# Substitutions in a nanobody against a spore coat protein U domain

The target was a spore coat protein U domain-containing protein from Cyanophyceae, the cyanobacteria. The binding site spanned several strands and their neighbouring loops, where hydrophobic side chains lay among acidic ones.

Target sequence: MLLRRFAITSAVLLGAAVVSSPAFADTVNLSGSVADTSTVTSTATPGASALSLGGEGTAAADTVAQVADLALESNSSDGVTLTAAADGLLTNGTDSLAYQVLIVADGAAAPVATDFSADNDSKNVTDFTSGAAARDLYIEYDAPDLLDPGTYTSSITVTVTDN

Starting nanobody (VHH) sequence: QVQLVETGGGLVQPGGSLRLSCTASGFDLGKNSMNWVRQAPGKGLEWLSLISHSGSIISYADSVKGRFTISRDNAKNTLYLQMNSLQPDDTAVYFCARDNIIRGRPYPSDKSHWGQGTQVTVSS

Predicted structure:
Amino acid sequence: MLLRRFAITSAVLLGAAVVSSPAFADTVNLSGSVADTSTVTSTATPGASALSLGGEGTAAADTVAQVADLALESNSSDGVTLTAAADGLLTNGTDSLAYQVLIVADGAAAPVATDFSADNDSKNVTDFTSGAAARDLYIEYDAPDLLDPGTYTSSITVTVTDN
Amino acid sequence: QVQLVETGGGLVQPGGSLRLSCTASGFDLGKNSMNWVRQAPGKGLEWLSLISHSGSIISYADSVKGRFTISRDNAKNTLYLQMNSLQPDDTAVYFCARDNIIRGRPYPSDKSHWGQGTQVTVSS
């Protein structure tokens, strides 16, 4: 382990008639940069691939399901805006089921159907300490009692933007 | 109070074109997927087309594919249906709606929003 700490000082001798020697100090300029690292990672829940779309001939209004866990990281001092932009439609061919989305804090109670109002949601996130930035993504939809057989799919785009 | 208002219906000759508009108040079209649906005289509701809130998903019923074009202008809170090559069987009341579409038909819920409709008549 050899860490050499020395400053090379160049000095210019001023006015010495006998021997010249440097008298000035040189400066070593240091710099570095930190890239902006604002990111979101979404992890789908098991419920995201197993949405309840109906059962034994019974429609279910106001179905609420968590579909993702959202992990956020940022070095932005002003925080980030987290946006979930959904297609807003679960589709199978020409069949469609509308749904709405909501972002809540991780560990918060599951939202109720009346909390939902749109196919997208945005939240300001400013605290990145010790799990405080974690969020959960929910959807809300009405499950009809009769559907065509097949797979109903959608996507939700989750993004972060520095404030 | 949600209100959807369709305009642009009227009488047109076979082969003609019309553009329908649906303007919303108390309801943000930019945050919702929307549909066009029609009801011909003596018939049930027929779904025609849907568009997602961003316009990234667009779908058409086979009966109108290639002739009708759905679009939206979220800044004007307005939905459009451009209808070309109109034929007599296109005669119907046309509605804009937020609803689920199951088996080619609307599936009403307490989240459904419908306009009052505009009449389109195609005849010589």

All structures and binding effects described here were inferred by computation, and none was measured. Residues are numbered sequentially along each chain, without an antibody numbering scheme.

In the starting model, the binder's first two recognition loops, CDR1 and CDR2, faced target Asp87, Leu89 and Asp119. CDR3 ran along the target strand around Ser96 and reached towards target Asp62, Asp142 and Asp148. Each candidate was built on and compared with the template, meaning the best design up to that point.

## Candidate 1: N32L and I57T

Together, N32L in CDR1 and I57T in CDR2 were predicted to make the nanobody a tighter binder than the starting template. Binder Ile57 had rested against target Asp87, whereas threonine formed a hydrogen bond with it, a hydroxyl being a natural partner for a carboxylate. Binder position 32 remained peripheral: asparagine had grazed target Gln100 and Asp119, and leucine grazed these and Ser117. Elsewhere, binder His53 gained contact with target Asn120, and binder Ile102 with target Asp95.

The hydrogen bond offered a plausible explanation, although this candidate could not separate the two effects. Both substitutions were carried forward.

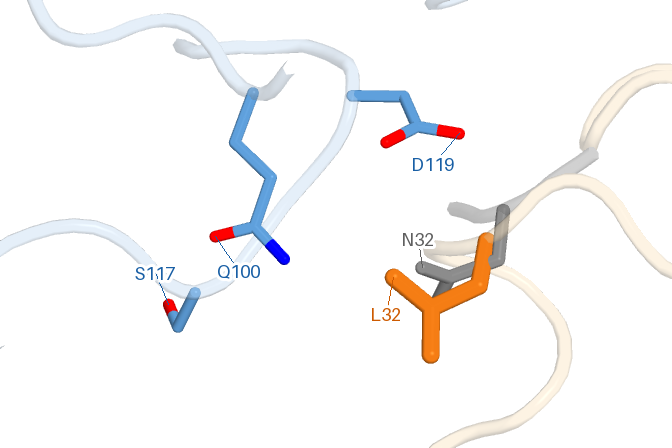
N32L beside target Gln100, Ser117 and Asp119, with the old side chain in gray, the new one in orange and target residues in blue. Dashes in these pictures mark polar contacts in a single prediction; some don't hold up in repeat predictions, and the text doesn't count them.

## Candidate 2: I101V

The I101V variant's predicted affinity sank far below the template's. Binder Ile101, in CDR3, had shared a backbone hydrogen bond with target Ser96, but the valine variant could not be placed reliably on the target. Valine has the same backbone groups and is only one carbon smaller, so that bond alone did not explain the loss. The larger side chain may have helped hold the loop in shape. Ile101 was retained.

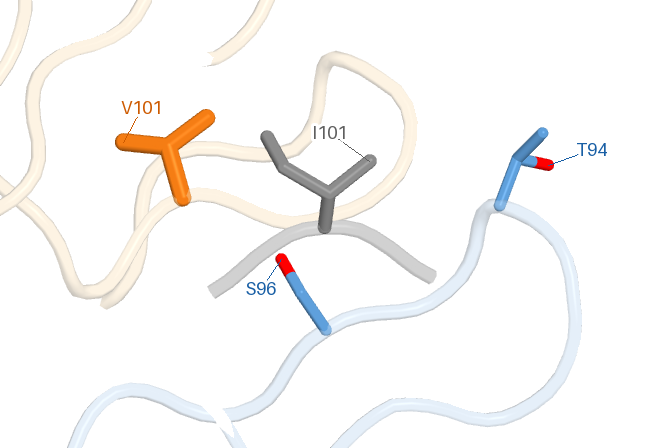
I101V laid onto the template's pose, with target Thr94 and Ser96.

## Candidate 3: L50F and R98N

With L50F in CDR2 and R98N in CDR3, interaction with the target was computed to be strongly disfavoured. In the template, binder Leu50 had lightly brushed target Leu89 and Ser96, while binder Arg98 formed a salt bridge with target Asp119. The variant gave no dependable model of the complex. Neutral asparagine cannot preserve a salt bridge, and phenylalanine may have crowded its surroundings, so either could have been responsible. Neither was kept.

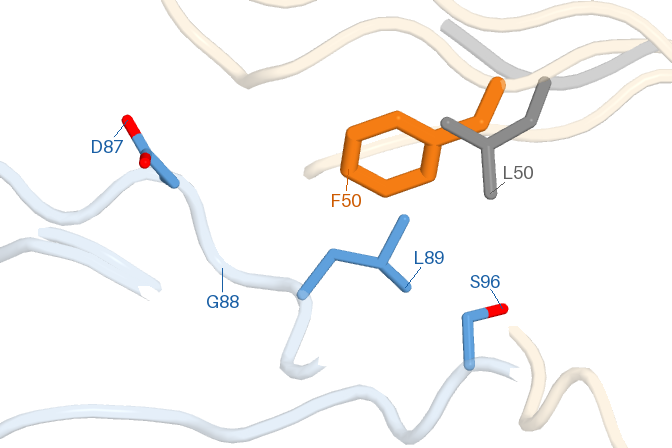
L50F near target Asp87, Gly88, Leu89 and Ser96.

## Candidate 4: T57P

After T57P, the nanobody was expected to bind much more loosely. The substitution removed the CDR2 hydroxyl that had bonded to target Asp87, and the binding geometry became uncertain. Proline also lacks a backbone amide hydrogen and restricts the chain's angles, so it may have distorted the loop as well. The template kept Thr57.

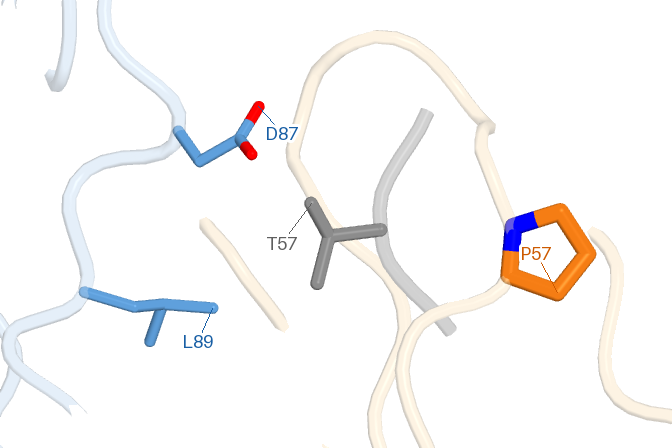
T57P superimposed on the template's pose, beside target Asp87 and Leu89.

## Candidate 5: I101Q

I101Q was predicted to make the nanobody a far looser binder than the template. No trustworthy arrangement emerged to show whether the backbone bond to target Ser96 survived. Glutamine is longer and more polar than isoleucine, while the earlier valine was smaller and still hydrophobic. That both fared badly suggested a need for isoleucine's particular shape, and the template was left unchanged.

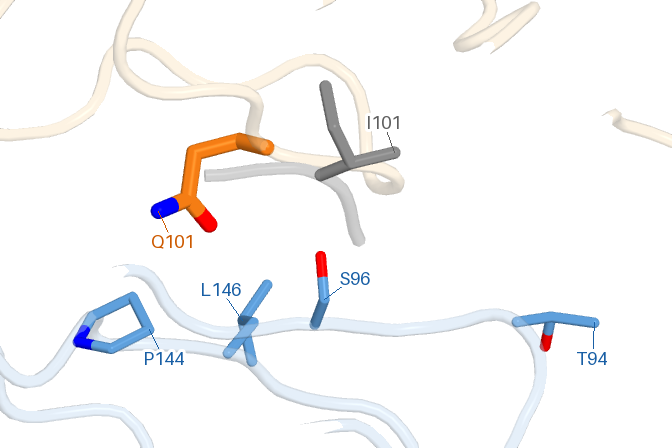
I101Q with target Thr94, Ser96, Pro144 and Leu146.

## Candidate 6: D110K

The D110K variant's modelled affinity rose above the template's. Binder Asp110, in CDR3, had held a negative charge close to target Asp62 and Asp142. Lysine instead lay against Asp62 and formed a salt bridge with it, so the gain probably came from turning repulsion into attraction.

The neighbours adjusted too. Binder Lys111 gave up its own salt bridge to target Asp62 and gained hydrogen bonds to target Gln100 and the Phe116 backbone, while binder Ser109 lost its hydrogen bond to target Asp142. This candidate became the template.

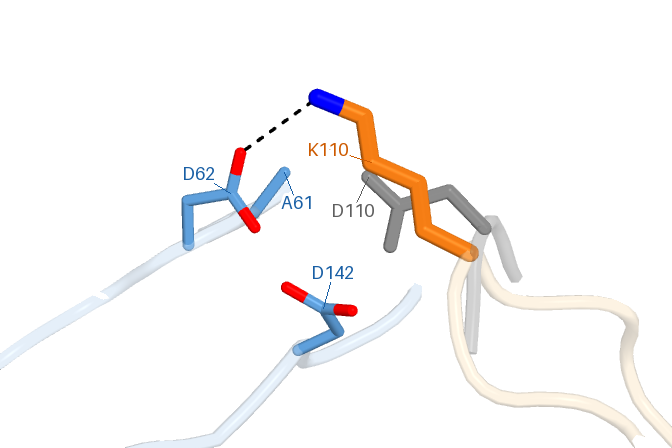
D110K beside target Ala61, Asp62 and Asp142.

## Candidate 7: K110P

Under K110P, interaction with the target was predicted to be heavily disfavoured. Proline made only glancing contact with target Asp142 and lost lysine's packing and salt bridge with target Asp62. Binder Lys111 formed salt bridges with both aspartates, and binder Ser109 regained its hydrogen bond, but these apparently did not compensate.

Other losses ran along CDR3: binder Asn100 let go of the target Asp142 backbone, binder Ile102 of target Asp95, and binder Lys111 of target Gln100. Both the missing charge and a stiffer loop may have contributed. Lys110 stayed.

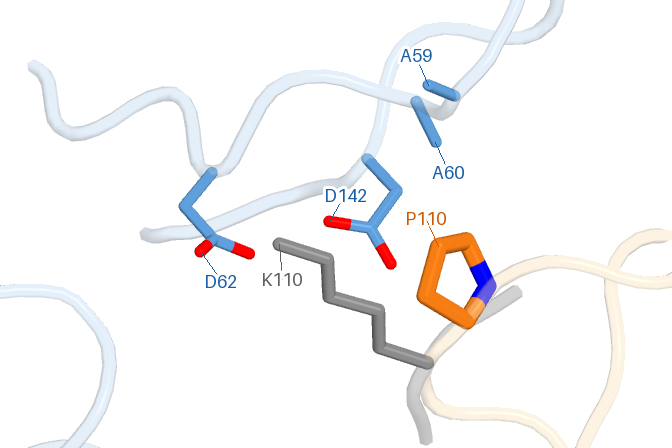
K110P with target Ala59, Ala60, Asp62 and Asp142.

## Candidate 8: I101V and I102L

After I101V and I102L in CDR3, the nanobody was computed to bind far more loosely. Binder Val101 kept the backbone bond to target Ser96. Binder Leu102 still met target Asp95 and Leu147 but lost isoleucine's contact with Pro144, and binder Lys110 gained contact with target Ala61.

These modest shifts hardly explained so large a drop. Since I101V alone had already been very damaging on an earlier template, the result said little about leucine at 102. Both isoleucines were retained.

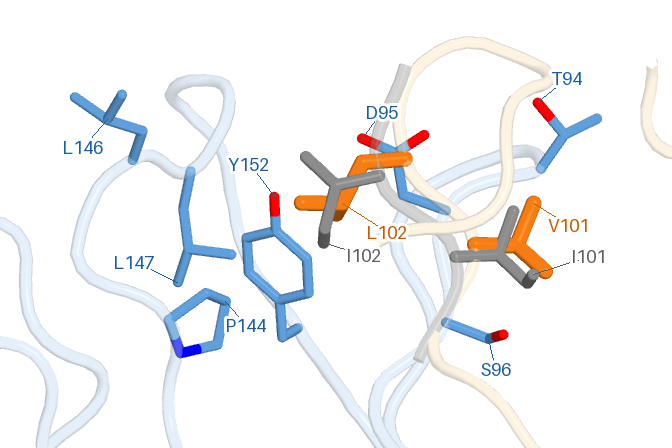
I101V and I102L among target Thr94, Asp95, Ser96, Pro144, Leu146, Leu147 and Tyr152.

## Candidate 9: L32K and I101H

L32K and I101H together were predicted to yield a much looser binder than the template. Binder Leu32 had only skimmed the target around Asp119, whereas binder Ile101 had paired with the backbone of target Ser96. The variant's position was too uncertain to assign new contacts. A poor fit for histidine's ring would agree with the other results at 101, but lysine could also have contributed. Neither was carried forward.

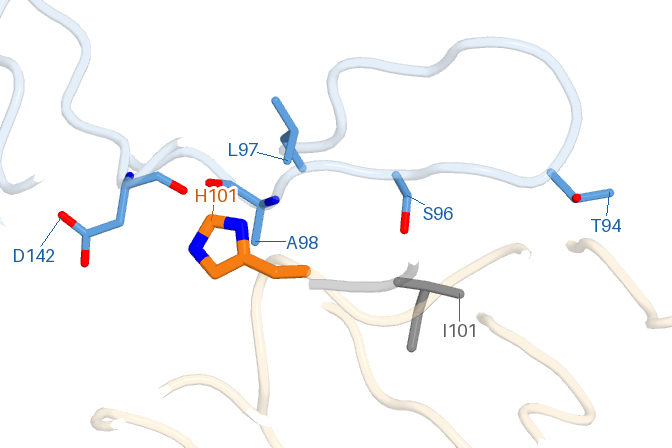
I101H laid onto the template's pose, with target Thr94, Ser96, Leu97, Ala98 and Asp142.

## Candidate 10: K110V

The K110V variant's computed affinity fell far below the template's. Binder Lys110 had reached target Asp62 with a long, positively charged side chain, and with valine no convincing complex was obtained. Short and nonpolar, valine has little to offer an acidic patch. Taken with aspartate and proline, it suggested that merely removing a negative charge was insufficient, and that lysine's charge, reach or backbone preferences mattered. The template was unchanged.

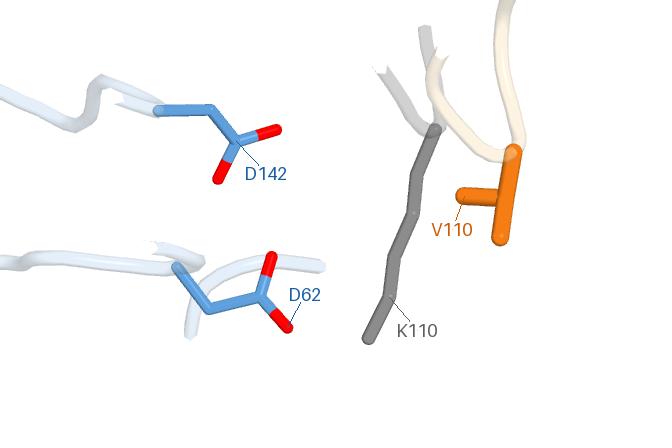
K110V superimposed on the template's pose, near target Asp62 and Asp142.

## Candidate 11: R103G

With R103G, interaction with the target was predicted to be favoured. Binder Arg103, in CDR3, had lain against target Asp148 in a salt bridge and hydrogen-bonded to the backbone of target Leu146. Glycine gave up those contacts, kept the bond from its own backbone to target Asp95, and added another to Asp148.

Glycine can adopt backbone angles that other residues find costly, which may have let the loop settle more comfortably. An exposed salt bridge can also be worth little once the cost of displacing water and ordering a long side chain is paid. Gly103 entered the template.

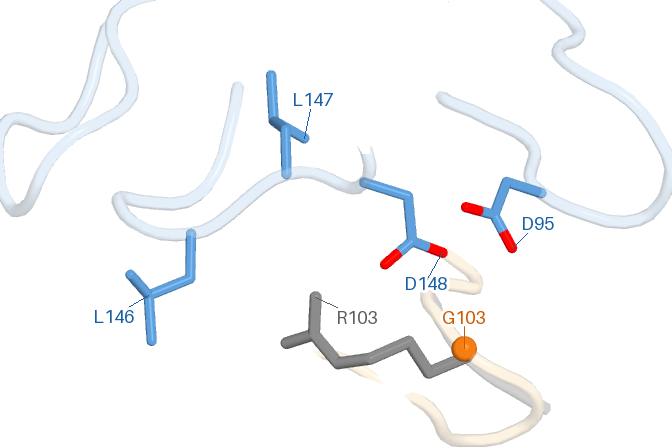
R103G beside target Asp95, Leu146, Leu147 and Asp148.

## Candidate 12: L32K

After L32K alone, the nanobody was expected to bind more loosely. Like leucine, lysine at this CDR1 position only brushed target Gln100, Ser117 and Asp119. It also grazed target Ala118, but formed no salt bridge.

Farther away, binder Tyr107 and Ser109 gained hydrogen bonds to target Asp145 and Asp142, respectively. Binder His53 and Asn100 lost theirs to target Asn120 and the Asp142 backbone, and binder Ile102 lost contact with target Asp95. The local contacts did not explain the decline, which may have reflected a shift in how the loops sat. Leu32 was kept.

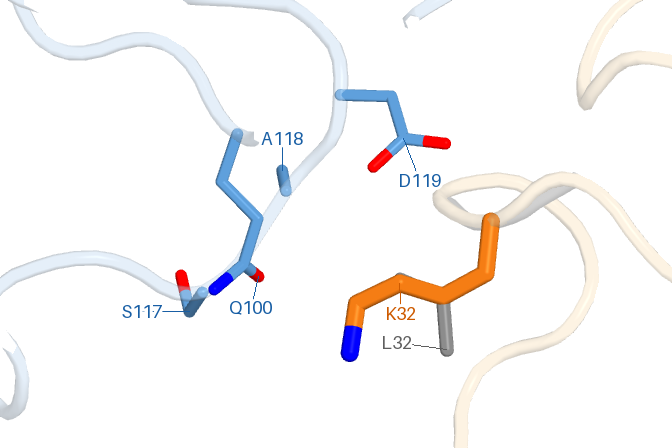
L32K near target Gln100, Ser117, Ala118 and Asp119.

## Candidate 13: S54F and N100D

S54F in CDR2 and N100D in CDR3 were predicted to make the nanobody a far looser binder. Binder Ser54 had made no lasting contact with the target. Binder Asn100 had rested on target Leu97 and hydrogen-bonded to the backbones of Ala98 and Asp142. The variant found no well-defined placement.

Aspartate lacks asparagine's side-chain hydrogen bond donor and brings negative charge to an acidic surface. That made it a plausible cause, although an effect of phenylalanine could not be excluded. Both were set aside.

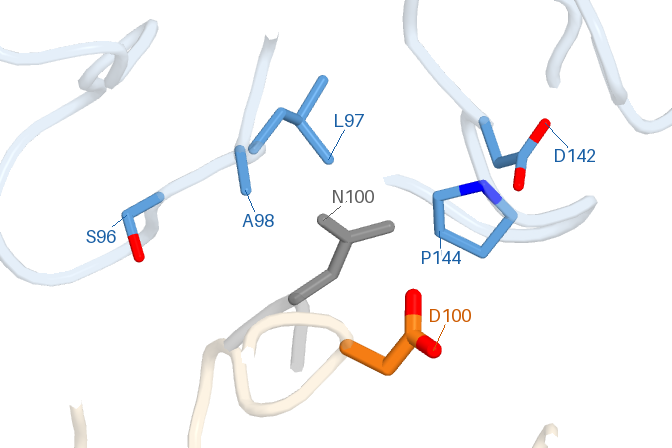
N100D laid onto the template's pose, with target Ser96, Leu97, Ala98, Asp142 and Pro144.

## Candidate 14: T57V

The T57V variant's predicted affinity dropped below the template's. Valine still touched target Asp87 but could not hydrogen-bond to it. Nearby in CDR2, binder Ser52 lost contact with that aspartate, and binder His53 lost its hydrogen bond to target Asn120. Because valine closely matches threonine's shape, with a methyl in place of the hydroxyl, this comparison pointed to the hydroxyl as the useful feature. Thr57 remained.

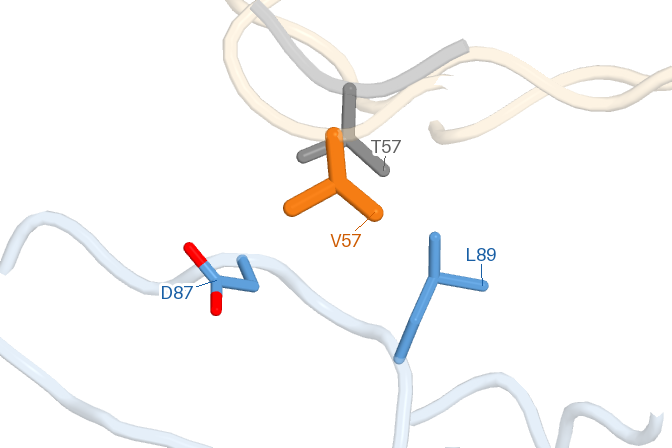
T57V beside target Asp87 and Leu89.

## Candidate 15: I102Y and K110D

With I102Y and K110D in CDR3, interaction with the target was modelled as strongly disfavoured. Binder Ile102 had nestled against target Asp95 and Leu147. Binder Lys110 had contacted target Asp62 through a salt bridge and Asp142 through a hydrogen bond from its backbone. The new contacts could not be established with confidence. Aspartate presumably restored the earlier repulsion, while any additional cost of the bulky tyrosine remained unresolved. Neither was adopted.

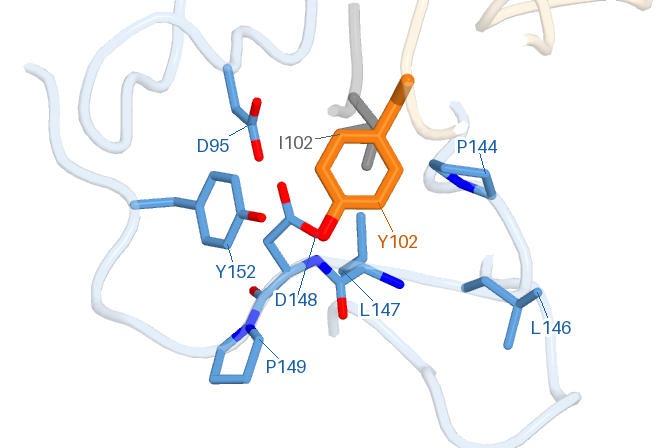
I102Y superimposed on the template's pose, among target Asp95, Pro144, Leu146, Leu147, Asp148, Pro149 and Tyr152.

## The resulting design and the target's preferences

The best design was candidate 11, carrying N32L, I57T, R103G and D110K. It was predicted to bind far better than the start, with moderate confidence in the modelled interface.

Final sequence: QVQLVETGGGLVQPGGSLRLSCTASGFDLGKLSMNWVRQAPGKGLEWLSLISHSGSTISYADSVKGRFTISRDNAKNTLYLQMNSLQPDDTAVYFCARDNIIGGRPYPSKKSHWGQGTQVTVSS

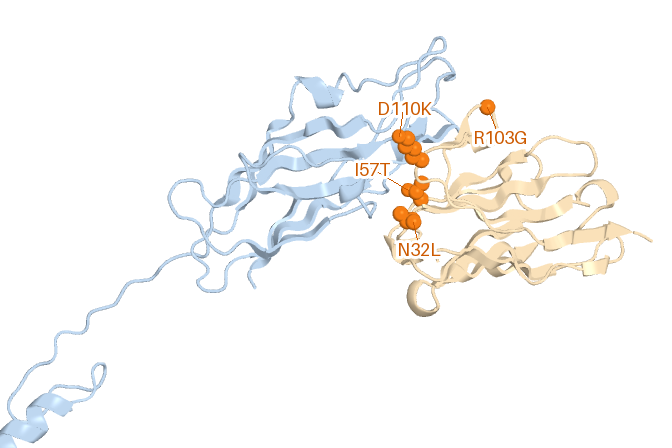
The whole final complex, with the target in pale blue, the binder in pale orange and side chains that differ from the start as orange spheres.

The predictions favoured a CDR3 that combined backbone hydrogen bonds with well-placed positive charge. Binder Asn100, Ile101 and Ile102 followed the target strand from Asp95 to Ala98, and glycine was preferred to arginine at binder position 103. Binder Lys110 and Lys111 paired with target Asp62 and Glu140, respectively. In CDR2, a small hydroxyl-bearing side chain at 57 suited target Asp87. Binder Lys31, Ser33, His53 and Arg98 gathered around target Asp119, while binder Trp47 and Leu50 covered target Thr94 and Leu89, though their individual contributions were not isolated.

The predictions argued against replacing binder Ile101, even conservatively, against proline or valine at 57 or 110, and against an acidic residue at 110. Despite the target's acidity, they did not reward positive charge everywhere: lysine helped at 110, where it reached a carboxylate, but did worse than leucine at 32, where it formed no salt bridge.